User: The target is a terminal repeat-encoded protein from Caudoviricetes: MKNVKNLKNWLKRNDYDFEEYNTPDGCGSTLKGIIIHNIEFATENDELVALFPDGDYEHMTNRQAYNFIRKNI

The starting antibody Fv is: VH: QVQLVQSGAEVKKPGASVKVSCKASGYTFTDYFMEWVRQAPRQGLEWMGEIDPGDASTRLNQKFKDRVTMTRDTSTSTVYMELSSLRSEDTAVYYCARDDEQIIFEYWGQGTLVTVSS VL: DIVMTQTPLSLSVTPGQPASISCRSSQSLLRFVLPPDLYWYLHKPGQPPQLLIYEVSNRFSGVPDRFSGSGSGTDFTLKISRVEAEDVGVYYCMQDSYGPRTFGGGTKVEIK

Structure prediction before any mutation:
Amino acid sequence: MKNVKNLKNWLKRNDYDFEEYNTPDGCGSTLKGIIIHNIEFATENDELVALFPDGDYEHMTNRQAYNFIRKNI
Amino acid sequence: QVQLVQSGAEVKKPGASVKVSCKASGYTFTDYFMEWVRQAPRQGLEWMGEIDPGDASTRLNQKFKDRVTMTRDTSTSTVYMELSSLRSEDTAVYYCARDDEQIIFEYWGQGTLVTVSS
Amino acid sequence: DIVMTQTPLSLSVTPGQPASISCRSSQSLLRFVLPPDLYWYLHKPGQPPQLLIYEVSNRFSGVPDRFSGSGSGTDFTLKISRVEAEDVGVYYCMQDSYGPRTFGGGTKVEIK
């Protein structure tokens, strides 16, 4: 939530192209995330989780995600 | 220019509380996390926690979670760290430090000596 | 918590000579896609600590190129190719790969 919002704002500030989604979860809330270069970023356990096309994932703080994106696009 | 100016040295008795302030200037206060780190005389640096001044949310080192409160006042661009139930081993220099989006502890305050003695 | 162990505890170096400081973590800092989140700071006498190196090997802006960082897994090194008088102080490593972030015990560098 806050982590995904902050990532969105950072991506806009740094002129990255990305997609975002807000999908109803069937329980009265929404699943929110960002997709950039086929990597999905969502919130899990008060951190970002980066989901890769091969099904692997890694939890990241926002700072770690920004540094990862700068280096790897 | 970024400046972090901390409150003056304090002497406390065991069981008391101390509240250290850190006044920020030279940047947009709410854009950057503020960290607290301490250094005891015979020890290295120890991370205590951080605060997001934008919404006052905190992430605290579990070691201090029950004794530390971090707050901020956006009108004065000041963060506060309060440590309660002081013990002699809490004698240390307490630093505030500002992060940026890429690195941790980019700018540091001058430090505040807290002495806990009977 | 990850314990960061620095060696040596102190160094006395002739000006112009190299220095090497070791930092070892109690468990691996390897991540899937992230580099080890390993920092080096210098605490000069009478000044607050200052950043030298982030993410193992990246020099912070304004840090001279005589400072270099390297390492992986559990074993990390800061090297100073030619020590100068302004380099005296206590050097700390710090990890933020896994919470809580933790510092090494420090290595004092002085000129002999």

Where do they meet?

Advisor: The heavy chain faces the target's helices, including Lys2, Arg13, Arg63 and Arg70, while light-chain CDR-L1 lies against the strand carrying target Glu58. Numbering is sequential along each chain. All structures and binding outcomes are computed, and none is measured.

User: Does light-chain Val33→Ile/Pro35→Val push predicted affinity up or down?

Advisor: Far down in the prediction, so the start remains our reference. Val33 touches target Phe52, Glu58 and Phe68, while Pro35 grazes Lys71. The variant cannot be placed reliably, leaving the cause unclear.

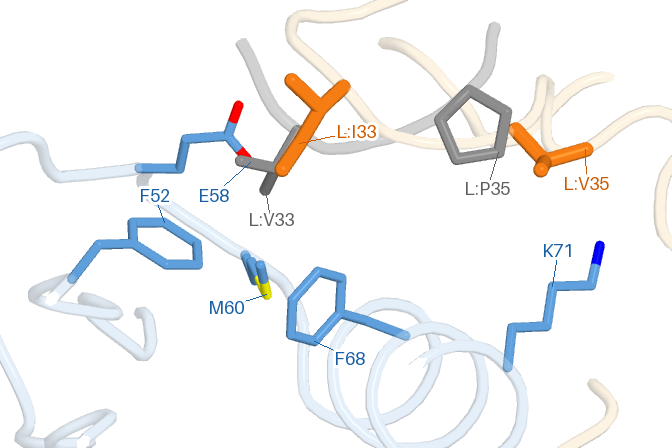
Light-chain Val33→Ile/Pro35→Val, old side chains gray and new orange, with target Phe52, Glu58, Phe68 and Lys71 in blue. These views use one predicted model apiece and draw its polar contacts as dashes; some don't hold up in repeat predictions, and the text doesn't count them.

User: With heavy-chain Ile103→Val, is modelled binding tightened or loosened?

Advisor: Greatly tightened in the model, making this the reference. Both side chains only brush target Arg63, so contacts don't explain the gain.

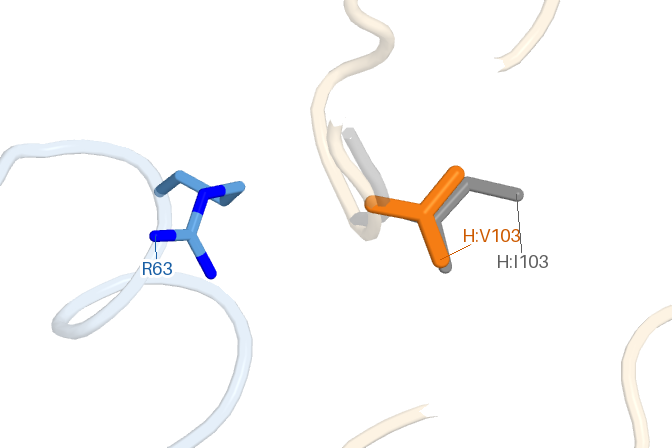
Heavy-chain Ile103→Val beside target Arg63.

User: Could heavy-chain Asp52→Glu/Asp55→Glu/Val103→Ile give a tighter hold?

Advisor: No, a much looser predicted hold. The longer CDR-H2 acids trade salt bridges with target Lys2 for hydrogen bonds to Asn6 and Asn9. Restoring Ile103 also reverses the previous mutation, which probably contributes.

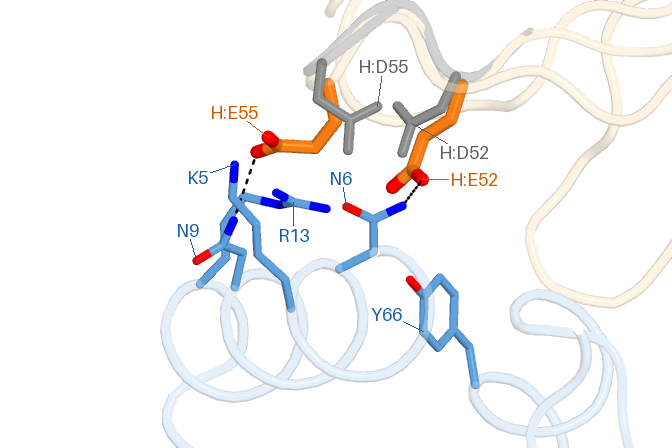
Heavy-chain Asp52→Glu/Asp55→Glu near target Asn6 and Asn9, with the old binder overlaid on the new pose.

User: Does heavy-chain Ser57→Asp/light-chain Val33→Tyr reduce the hold?

Advisor: Yes, the computed hold is reduced. Asp57 turns a hydrogen bond with target Lys2 into a salt bridge. Tyr33 reaches target Asp54 but leaves Phe68, and its light-chain neighbours Phe32 and Leu34 lose contacts, suggesting the ring disturbs the loop.

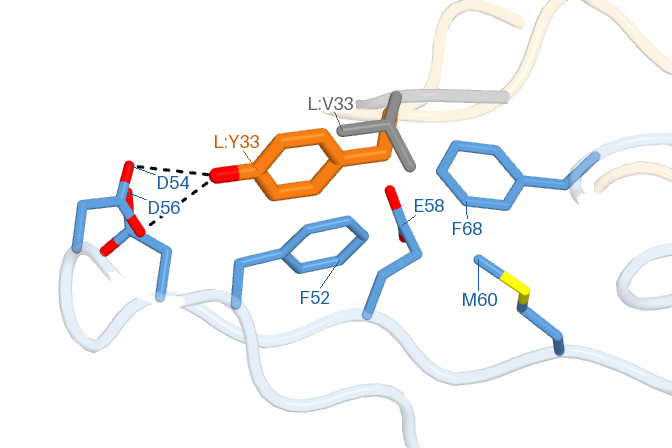
Light-chain Val33→Tyr among target Phe52, Asp54, Glu58 and Phe68.

User: What's the effect of heavy-chain Asp52→Gln/Ser57→Glu/Glu101→Gln?

Advisor: Strongly negative for predicted binding. The neutral glutamines give up salt bridges to target Lys2 and Arg13, and Glu57 merely rests against Lys2 and Asn6. Lost charge pairing is a plausible cause.

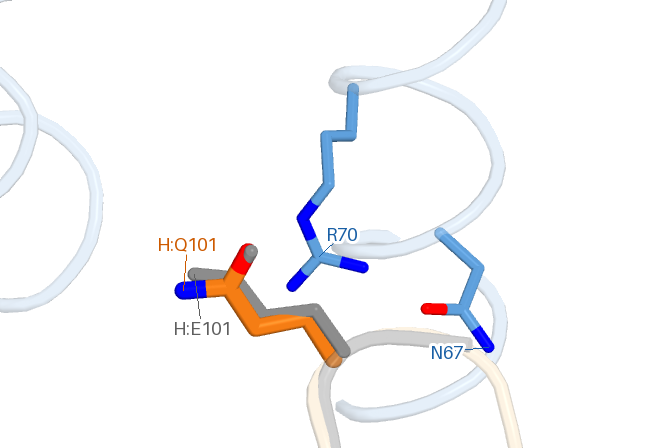
Heavy-chain Glu101→Gln near target Asn67 and Arg70, with the old binder overlaid on the new pose.

User: Does heavy-chain Asp52→Glu/light-chain Pro36→Thr improve complementarity?

Advisor: Yes, predicted binding improves, and this becomes the reference. Glu52 leaves target Lys2 to hydrogen-bond with Asn6 and Tyr66. Heavy-chain Phe33 gains packing on that tyrosine, and heavy-chain Asp31 replaces Glu101 as target Arg13's partner. Thr36 makes no lasting contact but might reshape its loop, so neither mutation gets sole credit.

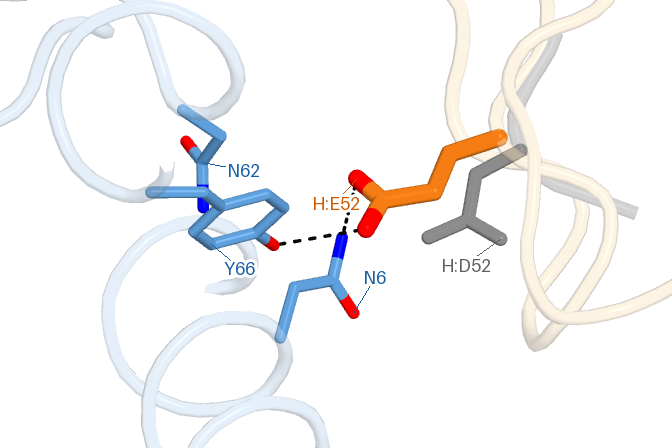
Heavy-chain Asp52→Glu near target Asn6 and Tyr66, with the old binder overlaid on the new pose.

User: Which way does heavy-chain Glu101→Trp/Gln102→Leu move affinity?

Advisor: Sharply down, as modelled. Trp101 still lies against target Tyr66 but forfeits the Arg70 salt bridge and Trp10 hydrogen bond, while Leu102 loses target Asn67. Hydrophobic bulk seems a poor substitute for these polar CDR-H3 residues.

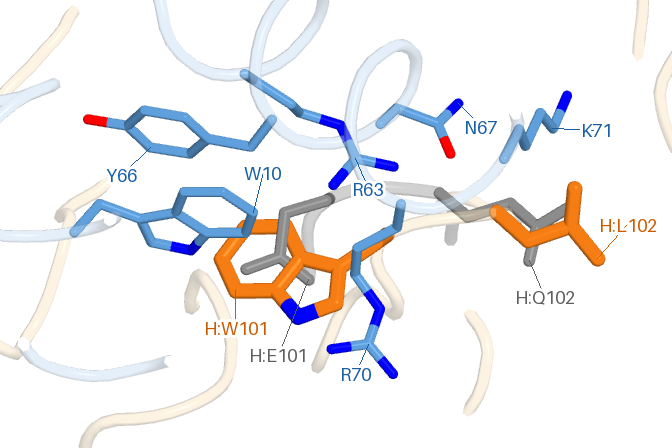
Heavy-chain Glu101→Trp/Gln102→Leu with target Trp10, Tyr66, Asn67 and Arg70.

User: Does heavy-chain Glu101→Pro/light-chain Phe32→Lys tighten or loosen binding?

Advisor: It loosens predicted binding considerably. Proline cannot pair with target Arg70's charge. Lys32 keeps the backbone hydrogen bond to target Glu58 but loses the ring's packing against Phe52, Asp56 and Glu58. Either loss could matter.

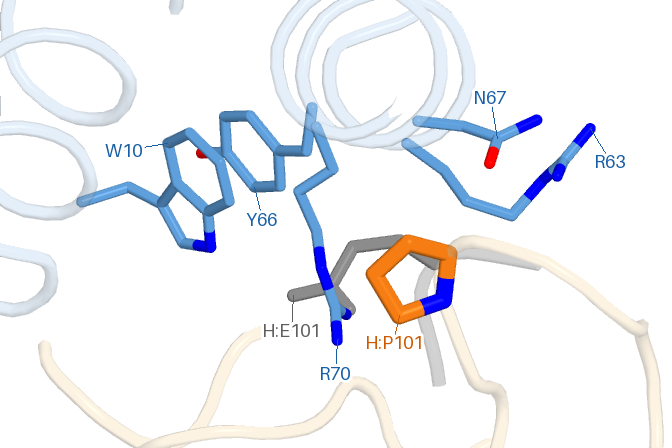
Heavy-chain Glu101→Pro with target Tyr66, Asn67 and Arg70.

User: Could light-chain Phe32→Val/Asp96→Gln strengthen the grip?

Advisor: No, the expected grip is far weaker. The smaller Val32 no longer reaches target Phe52, and neutral Gln96 loses the salt bridge to target Arg63. Heavy-chain Asp99 picks up that arginine, apparently without compensating.

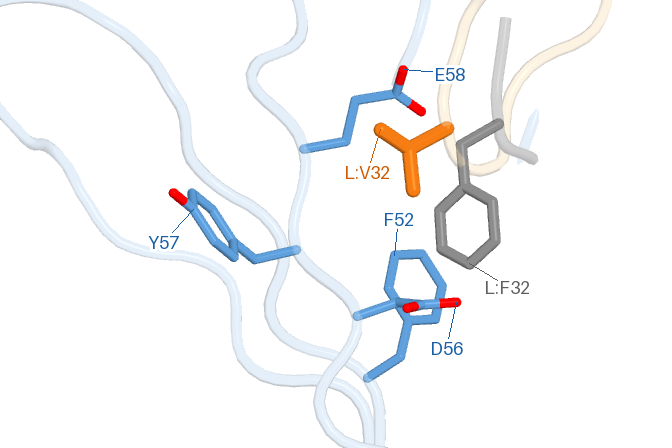
Light-chain Phe32→Val with target Phe52, Asp56 and Glu58.

User: Does heavy-chain Thr30→Ser/light-chain Leu34→Tyr/light-chain Arg101→Phe weaken the hold?

Advisor: Yes, the modelled hold falls steeply. Tyr34 exchanges leucine's packing on target Glu58 and Met60 for Phe68, and bonds to Asn67, which light-chain Glu55 releases. Phe101 removes a positive charge near target Arg63, but any benefit appears outweighed. Heavy-chain position 30 skims target Arg13 either way.

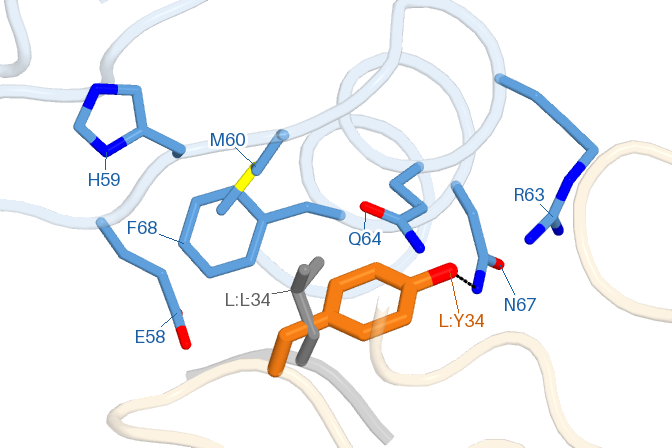
Light-chain Leu34→Tyr among target Glu58, Met60, Asn67 and Phe68.

User: How does heavy-chain Phe33→Trp/Glu101→His affect binding?

Advisor: Negatively, by prediction. Trp33 touches the same residues as phenylalanine, whereas His101 retains only target Tyr66 and loses the Arg70 salt bridge. That makes histidine the likelier cause, though it isn't isolated.

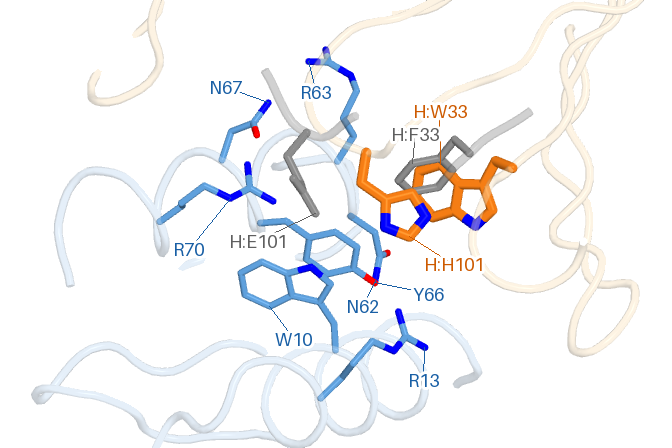
Heavy-chain Phe33→Trp/Glu101→His with target Asn62, Arg63, Tyr66 and Arg70.

User: Does heavy-chain Ile104→Gly improve the fit?

Advisor: No, computed binding is about unchanged, and the reference keeps isoleucine. Glycine loses contact with target Arg63, but heavy-chain Glu101 and light-chain Asp96 gain contacts there, perhaps offsetting it.

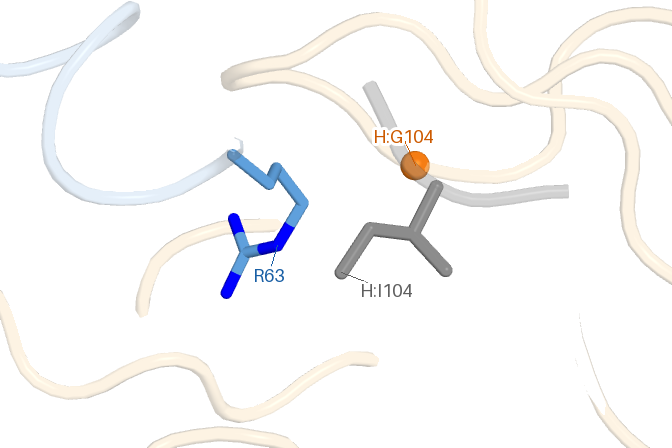
Heavy-chain Ile104→Gly beside target Arg63.

User: Does heavy-chain Pro53→Val/Asp55→Glu/Asp99→Ser send affinity up or down?

Advisor: Up, in the prediction, and all three enter the reference. Where Asp55 hydrogen-bonds to target Asn6, the longer Glu55 lies along Asn6 and Asn9, bonds to Asn9 and forms a salt bridge with Arg13. That reach may explain the gain, although Val53 and Ser99, without persistent target contacts, could act indirectly.

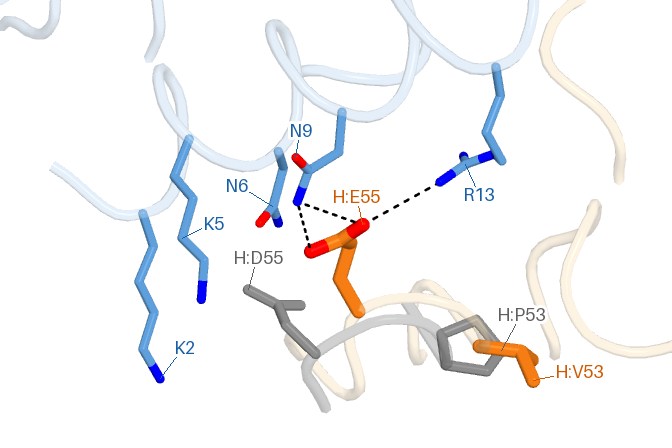
Heavy-chain Pro53→Val/Asp55→Glu with target Asn6, Asn9 and Arg13.

User: With heavy-chain Phe33→Glu, is binding tighter or looser?

Advisor: Looser, by the model's account. The CDR-H1 ring rests on target Arg63 and Tyr66, which glutamate scarcely reaches. Even beside an arginine, packing seems more useful here than negative charge.

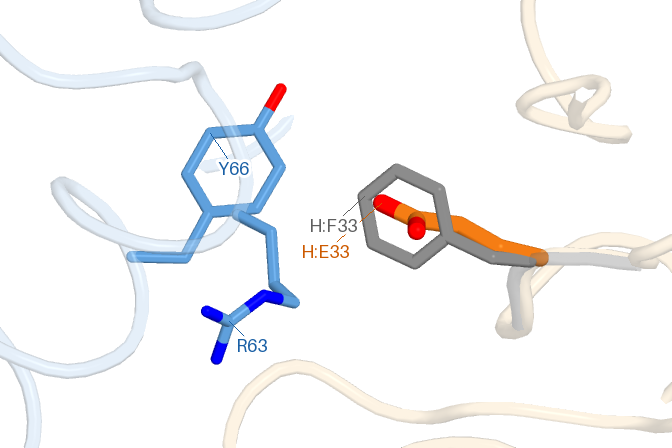
Heavy-chain Phe33→Glu with target Arg63 and Tyr66.

User: Could heavy-chain Glu52→Gln/heavy-chain Glu101→Arg/light-chain Val33→Ile give a firmer hold?

Advisor: No, a far looser predicted one. In the reference, the two acids engage target Tyr66 and Arg70, and Val33 meets target Phe52 and Phe68. Arg101 might be repelled by the target's arginines, but without a dependable pose that is conjecture.

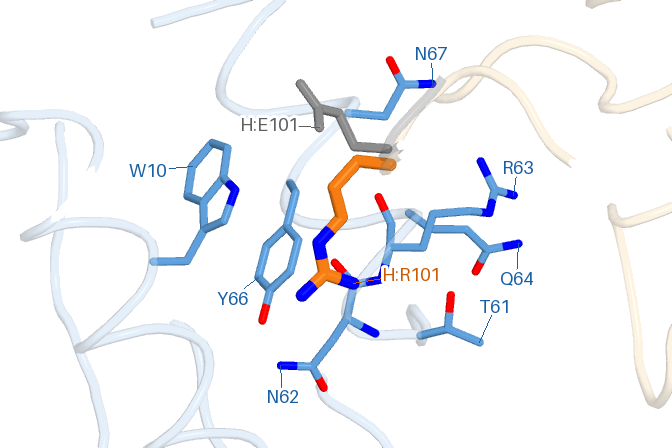
Heavy-chain Glu101→Arg near target Arg63, Tyr66 and Asn67, with the variant overlaid on the earlier pose.

User: Which design ranks highest overall?

Advisor: The one combining heavy-chain Asp52→Glu/Pro53→Val/Asp55→Glu/Asp99→Ser/Ile103→Val with light-chain Pro36→Thr. It is predicted to bind far better than the start, with a confidently modelled interface.

Its sequence is: VH: QVQLVQSGAEVKKPGASVKVSCKASGYTFTDYFMEWVRQAPRQGLEWMGEIEVGEASTRLNQKFKDRVTMTRDTSTSTVYMELSSLRSEDTAVYYCARSDEQVIFEYWGQGTLVTVSS VL: DIVMTQTPLSLSVTPGQPASISCRSSQSLLRFVLPTDLYWYLHKPGQPPQLLIYEVSNRFSGVPDRFSGSGSGTDFTLKISRVEAEDVGVYYCMQDSYGPRTFGGGTKVEIK

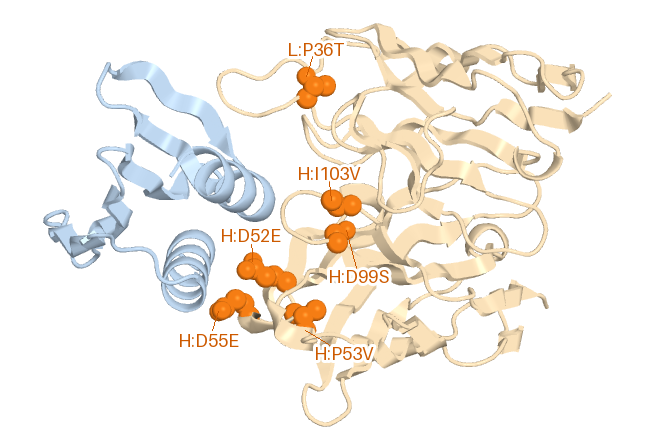
The final complex, target pale blue and binder pale orange, with side chains that differ from the start as orange spheres.

User: What does this target want from a binder?

Advisor: The predictions favor acids facing its basic helices: heavy-chain Glu55 and Glu101 against target Arg13 and Arg70, light-chain Asp37 and Asp96 against Arg63, and light-chain Glu55 against Lys71. On the heavy chain, they also favor an aromatic ring at 33 and a hydrogen-bonding glutamate at 52 beside target Tyr66, plus valine over isoleucine at 103.

Light-chain Arg31 pairs with target Glu58, while hydrophobic light-chain Phe32, Val33 and Leu34 cover target Phe52, Met60 and Phe68, and the loop's backbone bonds to Glu58.

The predictions discourage glutamate at heavy-chain 33. They also discourage replacing heavy-chain Glu101 or light-chain residues 32 to 34: every design doing so ranks lower, although each carries several mutations.